# Minibinder variants against a peptidoglycan-binding domain-containing protein

Target, from a Pseudomonadota peptidoglycan-binding domain-containing protein: MYELSGKKWTSHFQGSNSTKTLSPTFESNVNAFLQSLKNAGARITISATQRPPERAYLMHWSWKIARALINPDDVPKKTGVNIEWCHKNSDGKVDRNKSIQAAKDMVKEYGMTSLNVAPALKSRHTEGNAIDMNISWIGNLELKIRRGKQCLSIAFQLMV

Starting minibinder, 64 residues: MRRGAREATVPWWDDQDRPFRVPLRLERVERDADGRPTARVRAHVVPAPDPEKRPHVVVFRPAA

Predicted complex (target, then binder):
């Protein structure tokens, strides 16, 4: 049974902020990078790793409907996402304004009100091949990395 | 010649020759409890081809 679009949908299909949802080779490389940062004294906060395709679908289409770039009737269906984008008025006809407002509520809840483009349906995040993080450190940071038998250094300097 | 930037891309490699790029963007400079400057950088890390350069020093500078 299909359910009407609205902000309650934004809690479905939550994205990950765990490295364990990354593709296996990328996960291994990311963990080495994170360890080098930690060893150098940086603080790290992971904000996003894998995004389920169902979540990307909801984000993409809510963004487009909210900006009136597609009629709610024209949104493709997605297997496993039983959302009804078309809100109706009391006579059973599609109410475009209600449909747009519900999508705007979703966009606001997703934190997408300032985006200039729709979030992609297929991206490095849906493939488990992207990780977003914040890195903070005091002063200068010297990273040491192992690449085969080499040990390399990269310095991050902060000029104020 | 540049003396610092808000954005940089750092190459990174593992032992398995699977390089990735680390685009970094300085979000802000904060002060800790002792008044020392703290960098806060956002990174969007993706797999990438082996980079053509290998910087040894990356300098970040907040916008004026």
């Amino acid at each position: 049974m299909y359910e009407l679009s609205g902000k309650k949908w934004t809690s479905h299909f939550q994205g990950s902020n765990s490295t364990k949802t990354l593709s296996p080779t990328f996960e291994s490389n990311v963990n080495a990078f994170l360890q080098s940062l930690k060893n150098a004294g940086a603080r790290i906060t992971i904000s996003a790793t894998q995004r389920p395709p169902e979540r990307a679908y909801l984000m993409h289409w809510s963004w487009k409907i909210a900006r009136a770039l597609i009629n709610p009737d024209d949104v493709p269906k997605k297997t496993g996402v039983n959302i009804e984008w078309c809100h109706k008025n009391s006579d059973g006809k599609v109410d475009r304004n209600k449909s747009i407002q519900a999508a705007k509520d979703m966009v606001k809840e997703y934190g997408m009100t300032s985006l200039n483009v729709a979030p992609a349906l297929k991206s490095r995040h849906t493939e488990g091949n992207a990780i977003d993080m914040n890195i903070s450190w005091i002063g200068n940071l010297e990273l040491k990395i192992r690449r085969g038998k080499q040990c390399l250094s990269i310095a991050f300097q902060l000029m104020v | 010649m540049r003396r610092g930037a808000r954005e940089a891309t750092v190459p990174w490699w593992d032992d398995q020759d699977r390089p990735f790029r680390v685009p970094l963007r300085l979000e802000r400079v904060e002060r800790d409890a002792d008044g020392r400057p703290t960098a806060r950088v956002r990174a969007h890390v993706v797999p990438a081809p082996d980079p053509e350069k290998r910087p040894h020093v990356v300098v970040f500078r907040p916008a004026a």

The site lay between two target strands. Binder strand 3 paired with the backbone of target I131 to W137, and strand 4 with target A155 to M159. Binder side chains covered a hydrophobic surface that included target W137, F156 and L158 and the helix bearing F26 and F33. All structures and binding effects described here were computed, and none was measured.

Each step mutated the parent sequence, meaning the best binder so far, and only a higher-ranking variant replaced it.

## 1. V46A

Binder V46, in strand 3, rested against target R124 and A130. With alanine there, the design ranked about level with the parent sequence. A46 kept only the R124 contact, suggesting that the larger side chain added little.

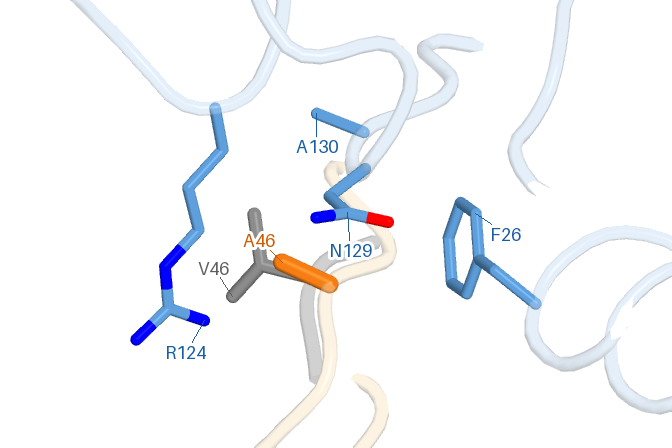
V46A near target R124 and A130, with the old side chain gray, the new one orange and target residues blue. In every panel, a dashed line is a polar contact in that particular model; the description keeps to bonds found in a majority of the models.

## 2. P47S and V58L

Binder P47 lay against target F26 and N129, while V58 paired with the target backbone and touched F156. The variant came out behind in the prediction. No reliable pose emerged, leaving lost proline rigidity and a poorly fitting leucine as untested explanations.

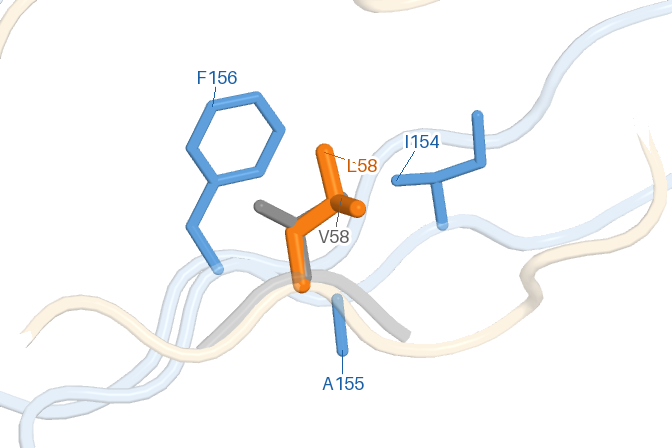
V58L beside target I154, A155 and F156.

## 3. W12Y and P62V

Binder W12, in strand 1, sat among target F33, S36, L143 and I145, and loop residue P62 grazed target M159. The ranking hardly moved. Y12 touched target F33, I145 and I154 and hydrogen-bonded to S36, while V62 formed a backbone bond with target M159. Tyrosine appeared an adequate replacement in this pairing.

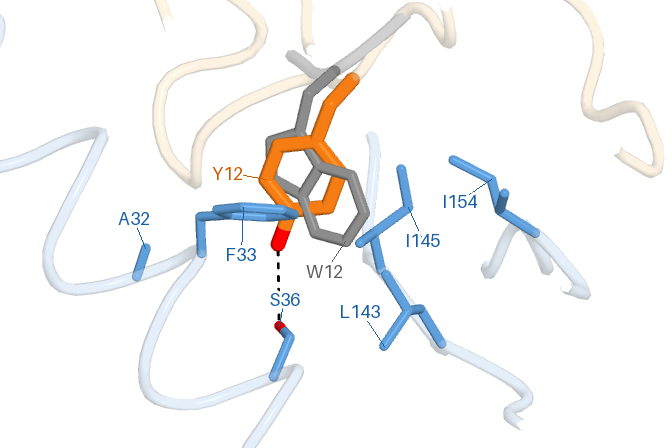
W12Y among target F33, S36, I145 and I154.

## 4. W13E, V29M, A43F and V59L

Binder W13, V29 and V59 touched target R147, L158 and M159 respectively, and A43 paired with target M133. This variant was far inferior by the score and could not be placed with confidence. Phenylalanine may have crowded the strand pairing, but no mutation was tested alone.

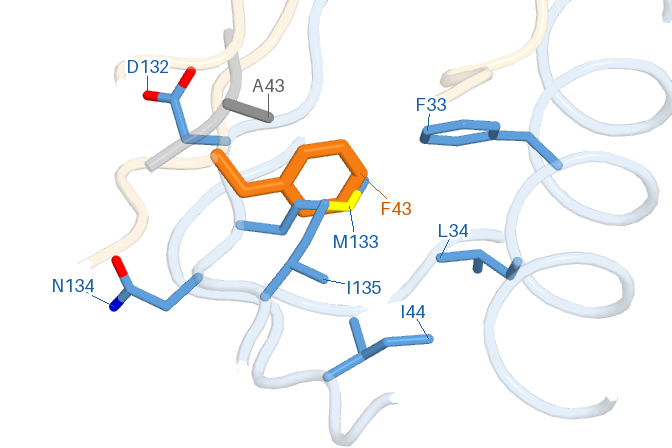
A43F laid onto the parent pose, near target F33, M133 and I135.

## 5. P47T and R61F

Binder P47 contacted target F26 and N129, and loop residue R61 leaned on target M159. The pair finished roughly even with the parent sequence. T47 retained target F26, while F61 reached target W137 and F156 and paired with Q157 and M159. Contacts lost by binder V10 and W13 may have offset these gains.

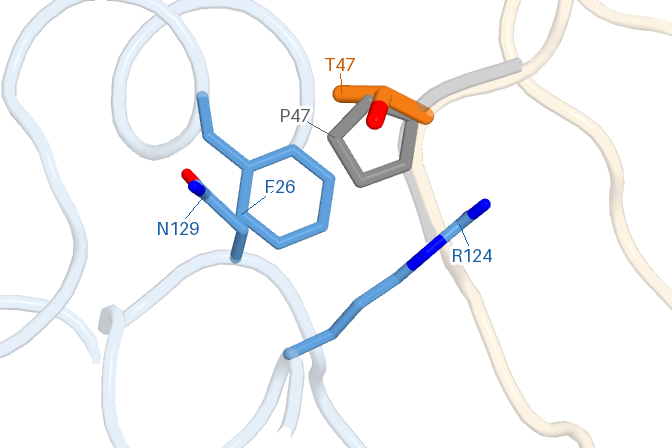
P47T beside target F26, R124 and N129.

## 6. V41D and V46A

Binder V41 paired with target I135 and touched W137, and V46 met target R124 and A130. The variant ranked far lower, with no dependable pose. Because V46A alone had been neutral, V41D was the likely cause, probably by placing a charge against a hydrophobic surface.

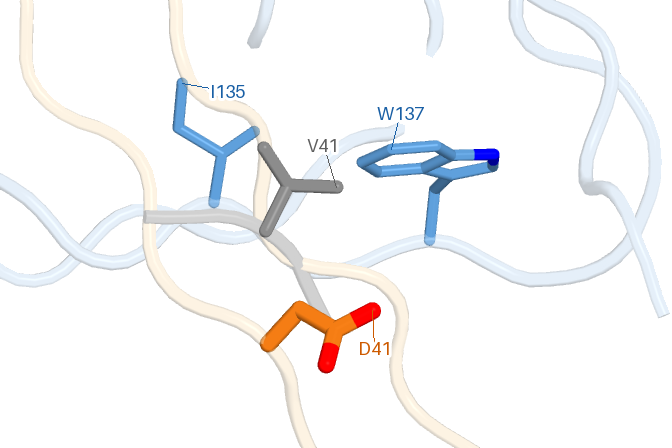
V41D beside target I135 and W137.

## 7. R40K, R42Y, V45L and F60I

Binder R40 and R42 only skimmed the target strand around N134, whereas V45 nestled against target F26 and I131, and F60 against target W137 and F156. The combination ranked lower. Its pose was too uncertain for contacts to explain why.

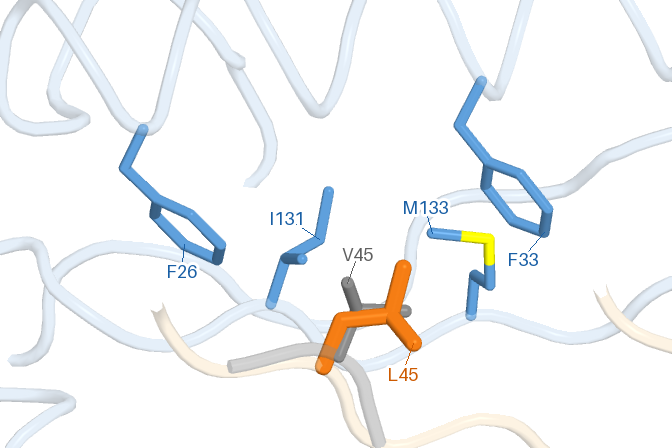
V45L among target F26, F33, I131 and M133.

## 8. D32I and V57I

Binder D32 brushed target I138, and V57 lay against target Q157. The variant was neither clearly ahead nor behind in the prediction. I32 scarcely reached target N134 and I57 had no stable partner, so the added hydrophobic surface probably went unused.

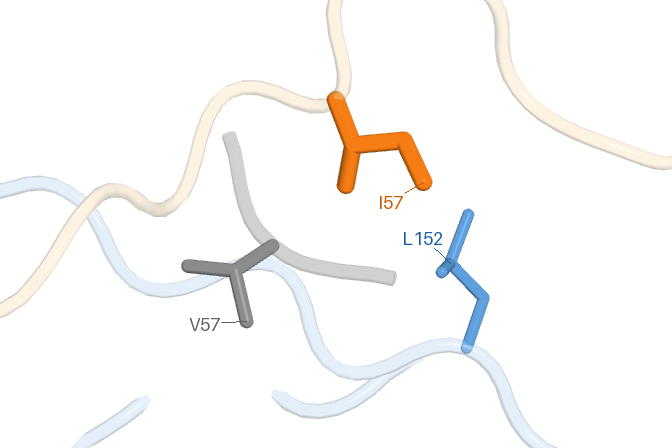
V57I near target L152, with the old binder laid onto the new pose.

## 9. A39Y

Binder A39, in strand 3, paired with target W137 and touched both it and L158. Tyrosine came out ahead in the prediction and entered the parent sequence. Y39 kept the backbone bond and lay against target W137 and G139, while binder V41 gained contact with target I135. The ring may have covered this end of the site better, although some contacts elsewhere disappeared.

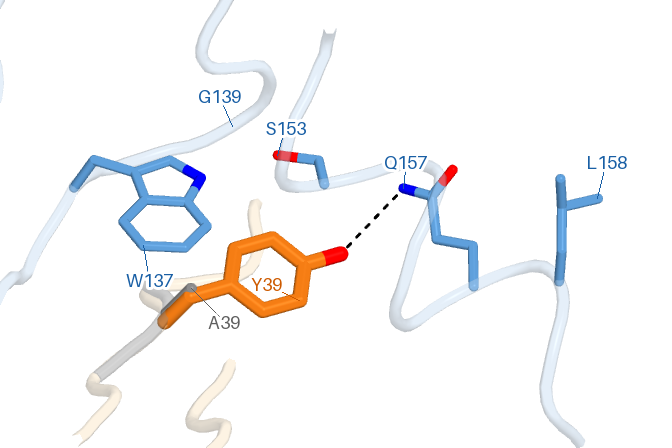
A39Y near target W137, G139 and L158.

## 10. W12F

Binder W12 now touched target F33, S36 and I145. Phenylalanine proved inferior by the score. It kept those partners and added target A32, so the contacts alone did not explain the decline. Unlike tryptophan and the tyrosine of step 3, phenylalanine lacks a side-chain hydrogen-bond donor, which may have mattered beside target S36.

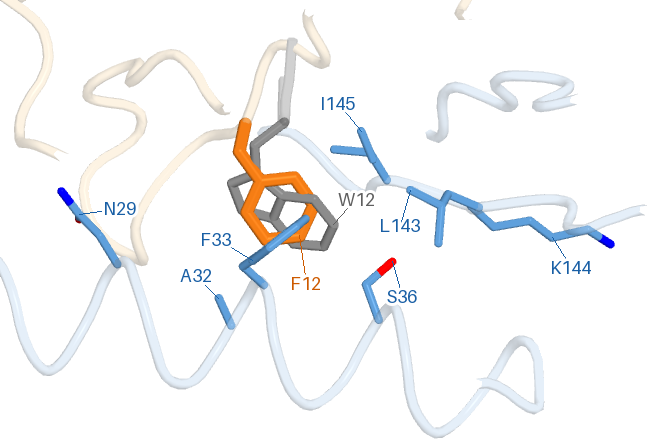
W12F among target A32, F33, S36 and I145.

## 11. F20L and R40H

Binder F20, in strand 2, touched only target N29, and R40 made glancing contact with target N134 to S136. The variant ranked higher, and both mutations were carried forward. L20 met target F26, N29 and F33, H40 settled against target S136, and binder R18 regained a backbone hydrogen bond to target N29. Leucine plausibly fitted the helix better, though its effect was not separated from that of histidine.

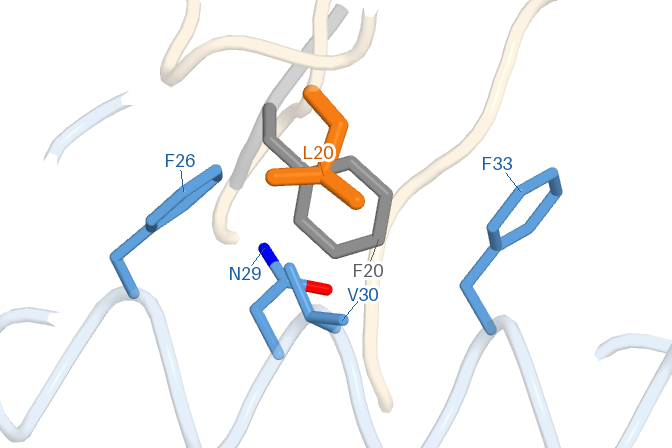
F20L beside target F26, N29, V30 and F33.

## 12. F60L and R61F

Binder F60 held a backbone bond to target Q157, and R61 touched target M159. The outcome was close to a tie. L60 lay against target M159, while F61 covered target W137 and F156 and paired with Q157 and M159. One phenylalanine seemed simply to assume the role originally held by the other.

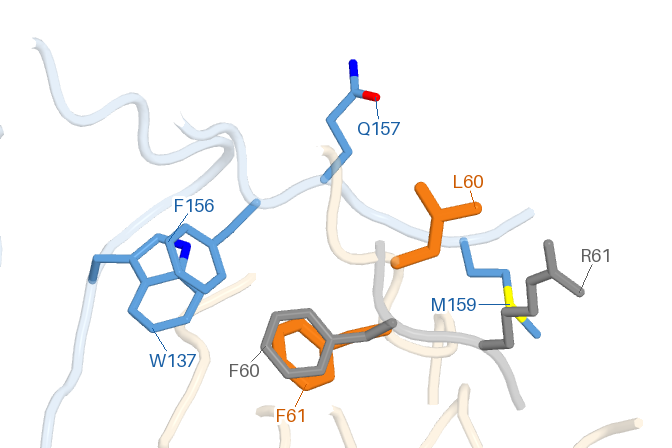
F60L and R61F near target W137, F156, Q157 and M159, with the old binder laid onto the new pose.

## 13. T38I, V41M, A43I and V45M

Along binder strand 3, T38 grazed target S136 to I138, while V41, A43 and V45 paired with target I135, M133 and I131. The variant fell far behind in the prediction. The backbone bonds survived, and I43 and M45 both reached target F33, but binder L20 lost that contact and R18 lost its bond to target N29. The combined bulk may have pushed strand 2 away from the helix.

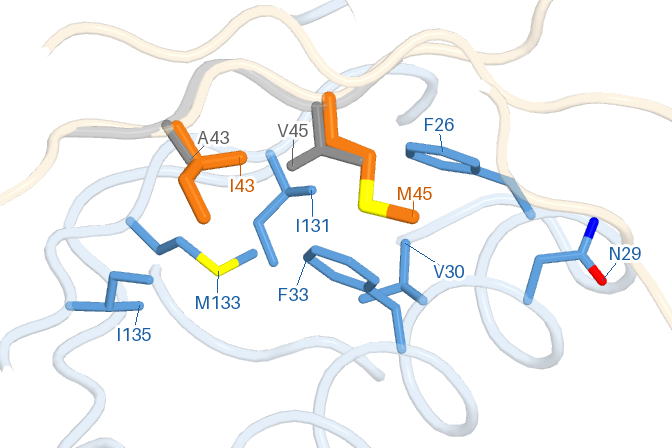
A43I and V45M among target F26, F33, I131 and M133.

## 14. R61Y

Binder R61 rested on target M159. Tyrosine left the rank essentially unchanged. Y61 only brushed target L158, while binder P55 gained contact with target L152. Together with steps 5 and 12, this suggested a tolerant loop position.

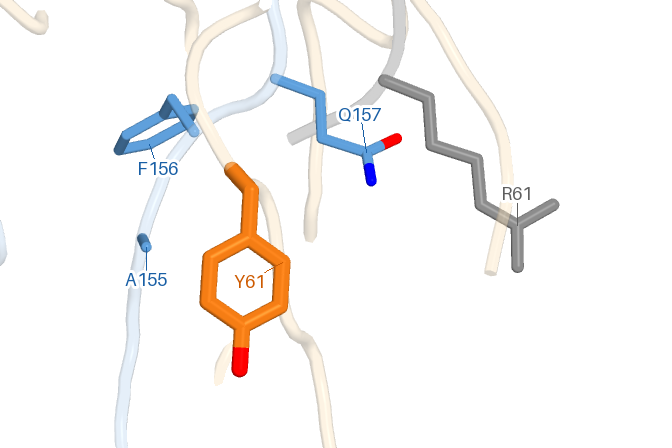
R61Y near target A155, F156 and Q157, with the old binder laid onto the new pose.

## 15. T38I, H40D, V41G and R61F

Binder T38 skimmed the target strand, H40 touched target S136, V41 met target I135 and W137, and R61 met target M159. The variant ranked far lower. D40 kept its contact, but G41 retained only its backbone bond, and I38 and F61 made little contact. The pose shifted, and binder W12 lost target F33, S36 and I145. Glycine, flexible and lacking a side chain, was a plausible but unisolated cause.

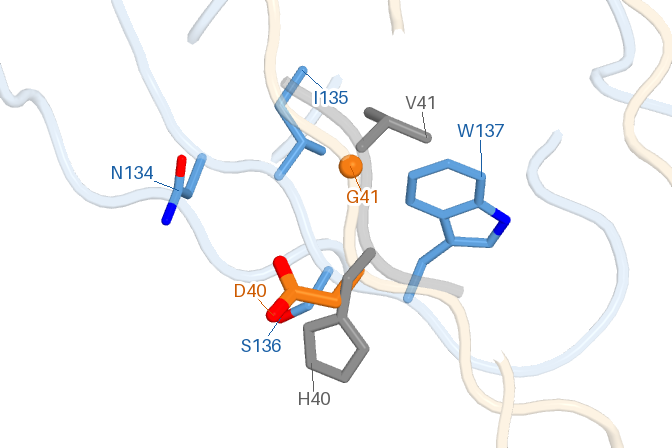
H40D and V41G along target N134 to W137.

## 16. Y39A, K53P, P55D and F60L

Binder Y39 lay against target W137 and G139, loop residues K53 and P55 had no lasting target contact, and F60 paired with target Q157. The variant was superior by the score and became the parent sequence. A39 recovered target L158, P53 touched target R147, and D55 hydrogen-bonded to the backbone of target S153. L60 met target W137 and paired with Q157 and M159. Better engagement of the loop and strand 4 may have made the tyrosine dispensable, but individual contributions were unresolved.

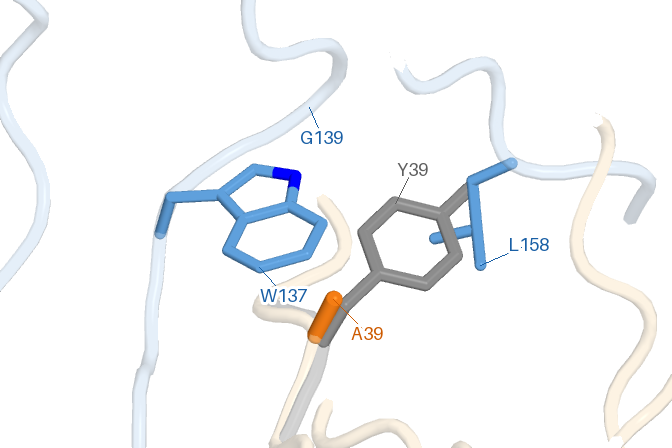
Y39A near target W137, G139 and L158.

## The resulting design and its interface

The best design came from step 16: MRRGAREATVPWWDDQDRPLRVPLRLERVERDADGRPTAHVRAHVVPAPDPEPRDHVVVLRPAA

It ranked far higher than the start, carried F20L, R40H, K53P, P55D and F60L, and had a confidently predicted interface.

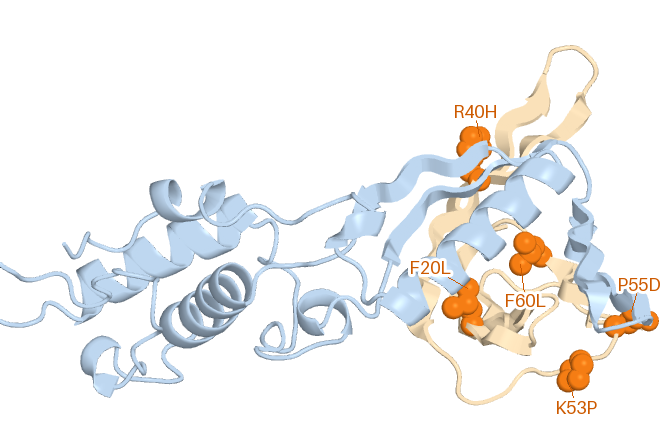
The final complex, with the target pale blue, the binder pale orange and side chains that differ from the start as orange spheres.

The predictions favored a binder that paired with both target strands, through positions 39, 41, 43 and 45 on one side and 56, 58 and 60 on the other. Compact hydrophobic residues suited the core of this pairing, namely V41, A43, V45 and V58, whereas position 39 accommodated alanine or tyrosine. Against the target helix, the preferred designs had an aromatic hydrogen-bond donor at 12 and leucine at 20. L20 with H40, and P53 with D55, L60 and the restored A39, were supported only as groups.

Binder positions 46, 57 and 61 appeared tolerant of the substitutions tried. The predictions argued against aspartate at 41 and phenylalanine at 12 and, less directly, against glycine at 41 or extra bulk at 43, 45 and 58.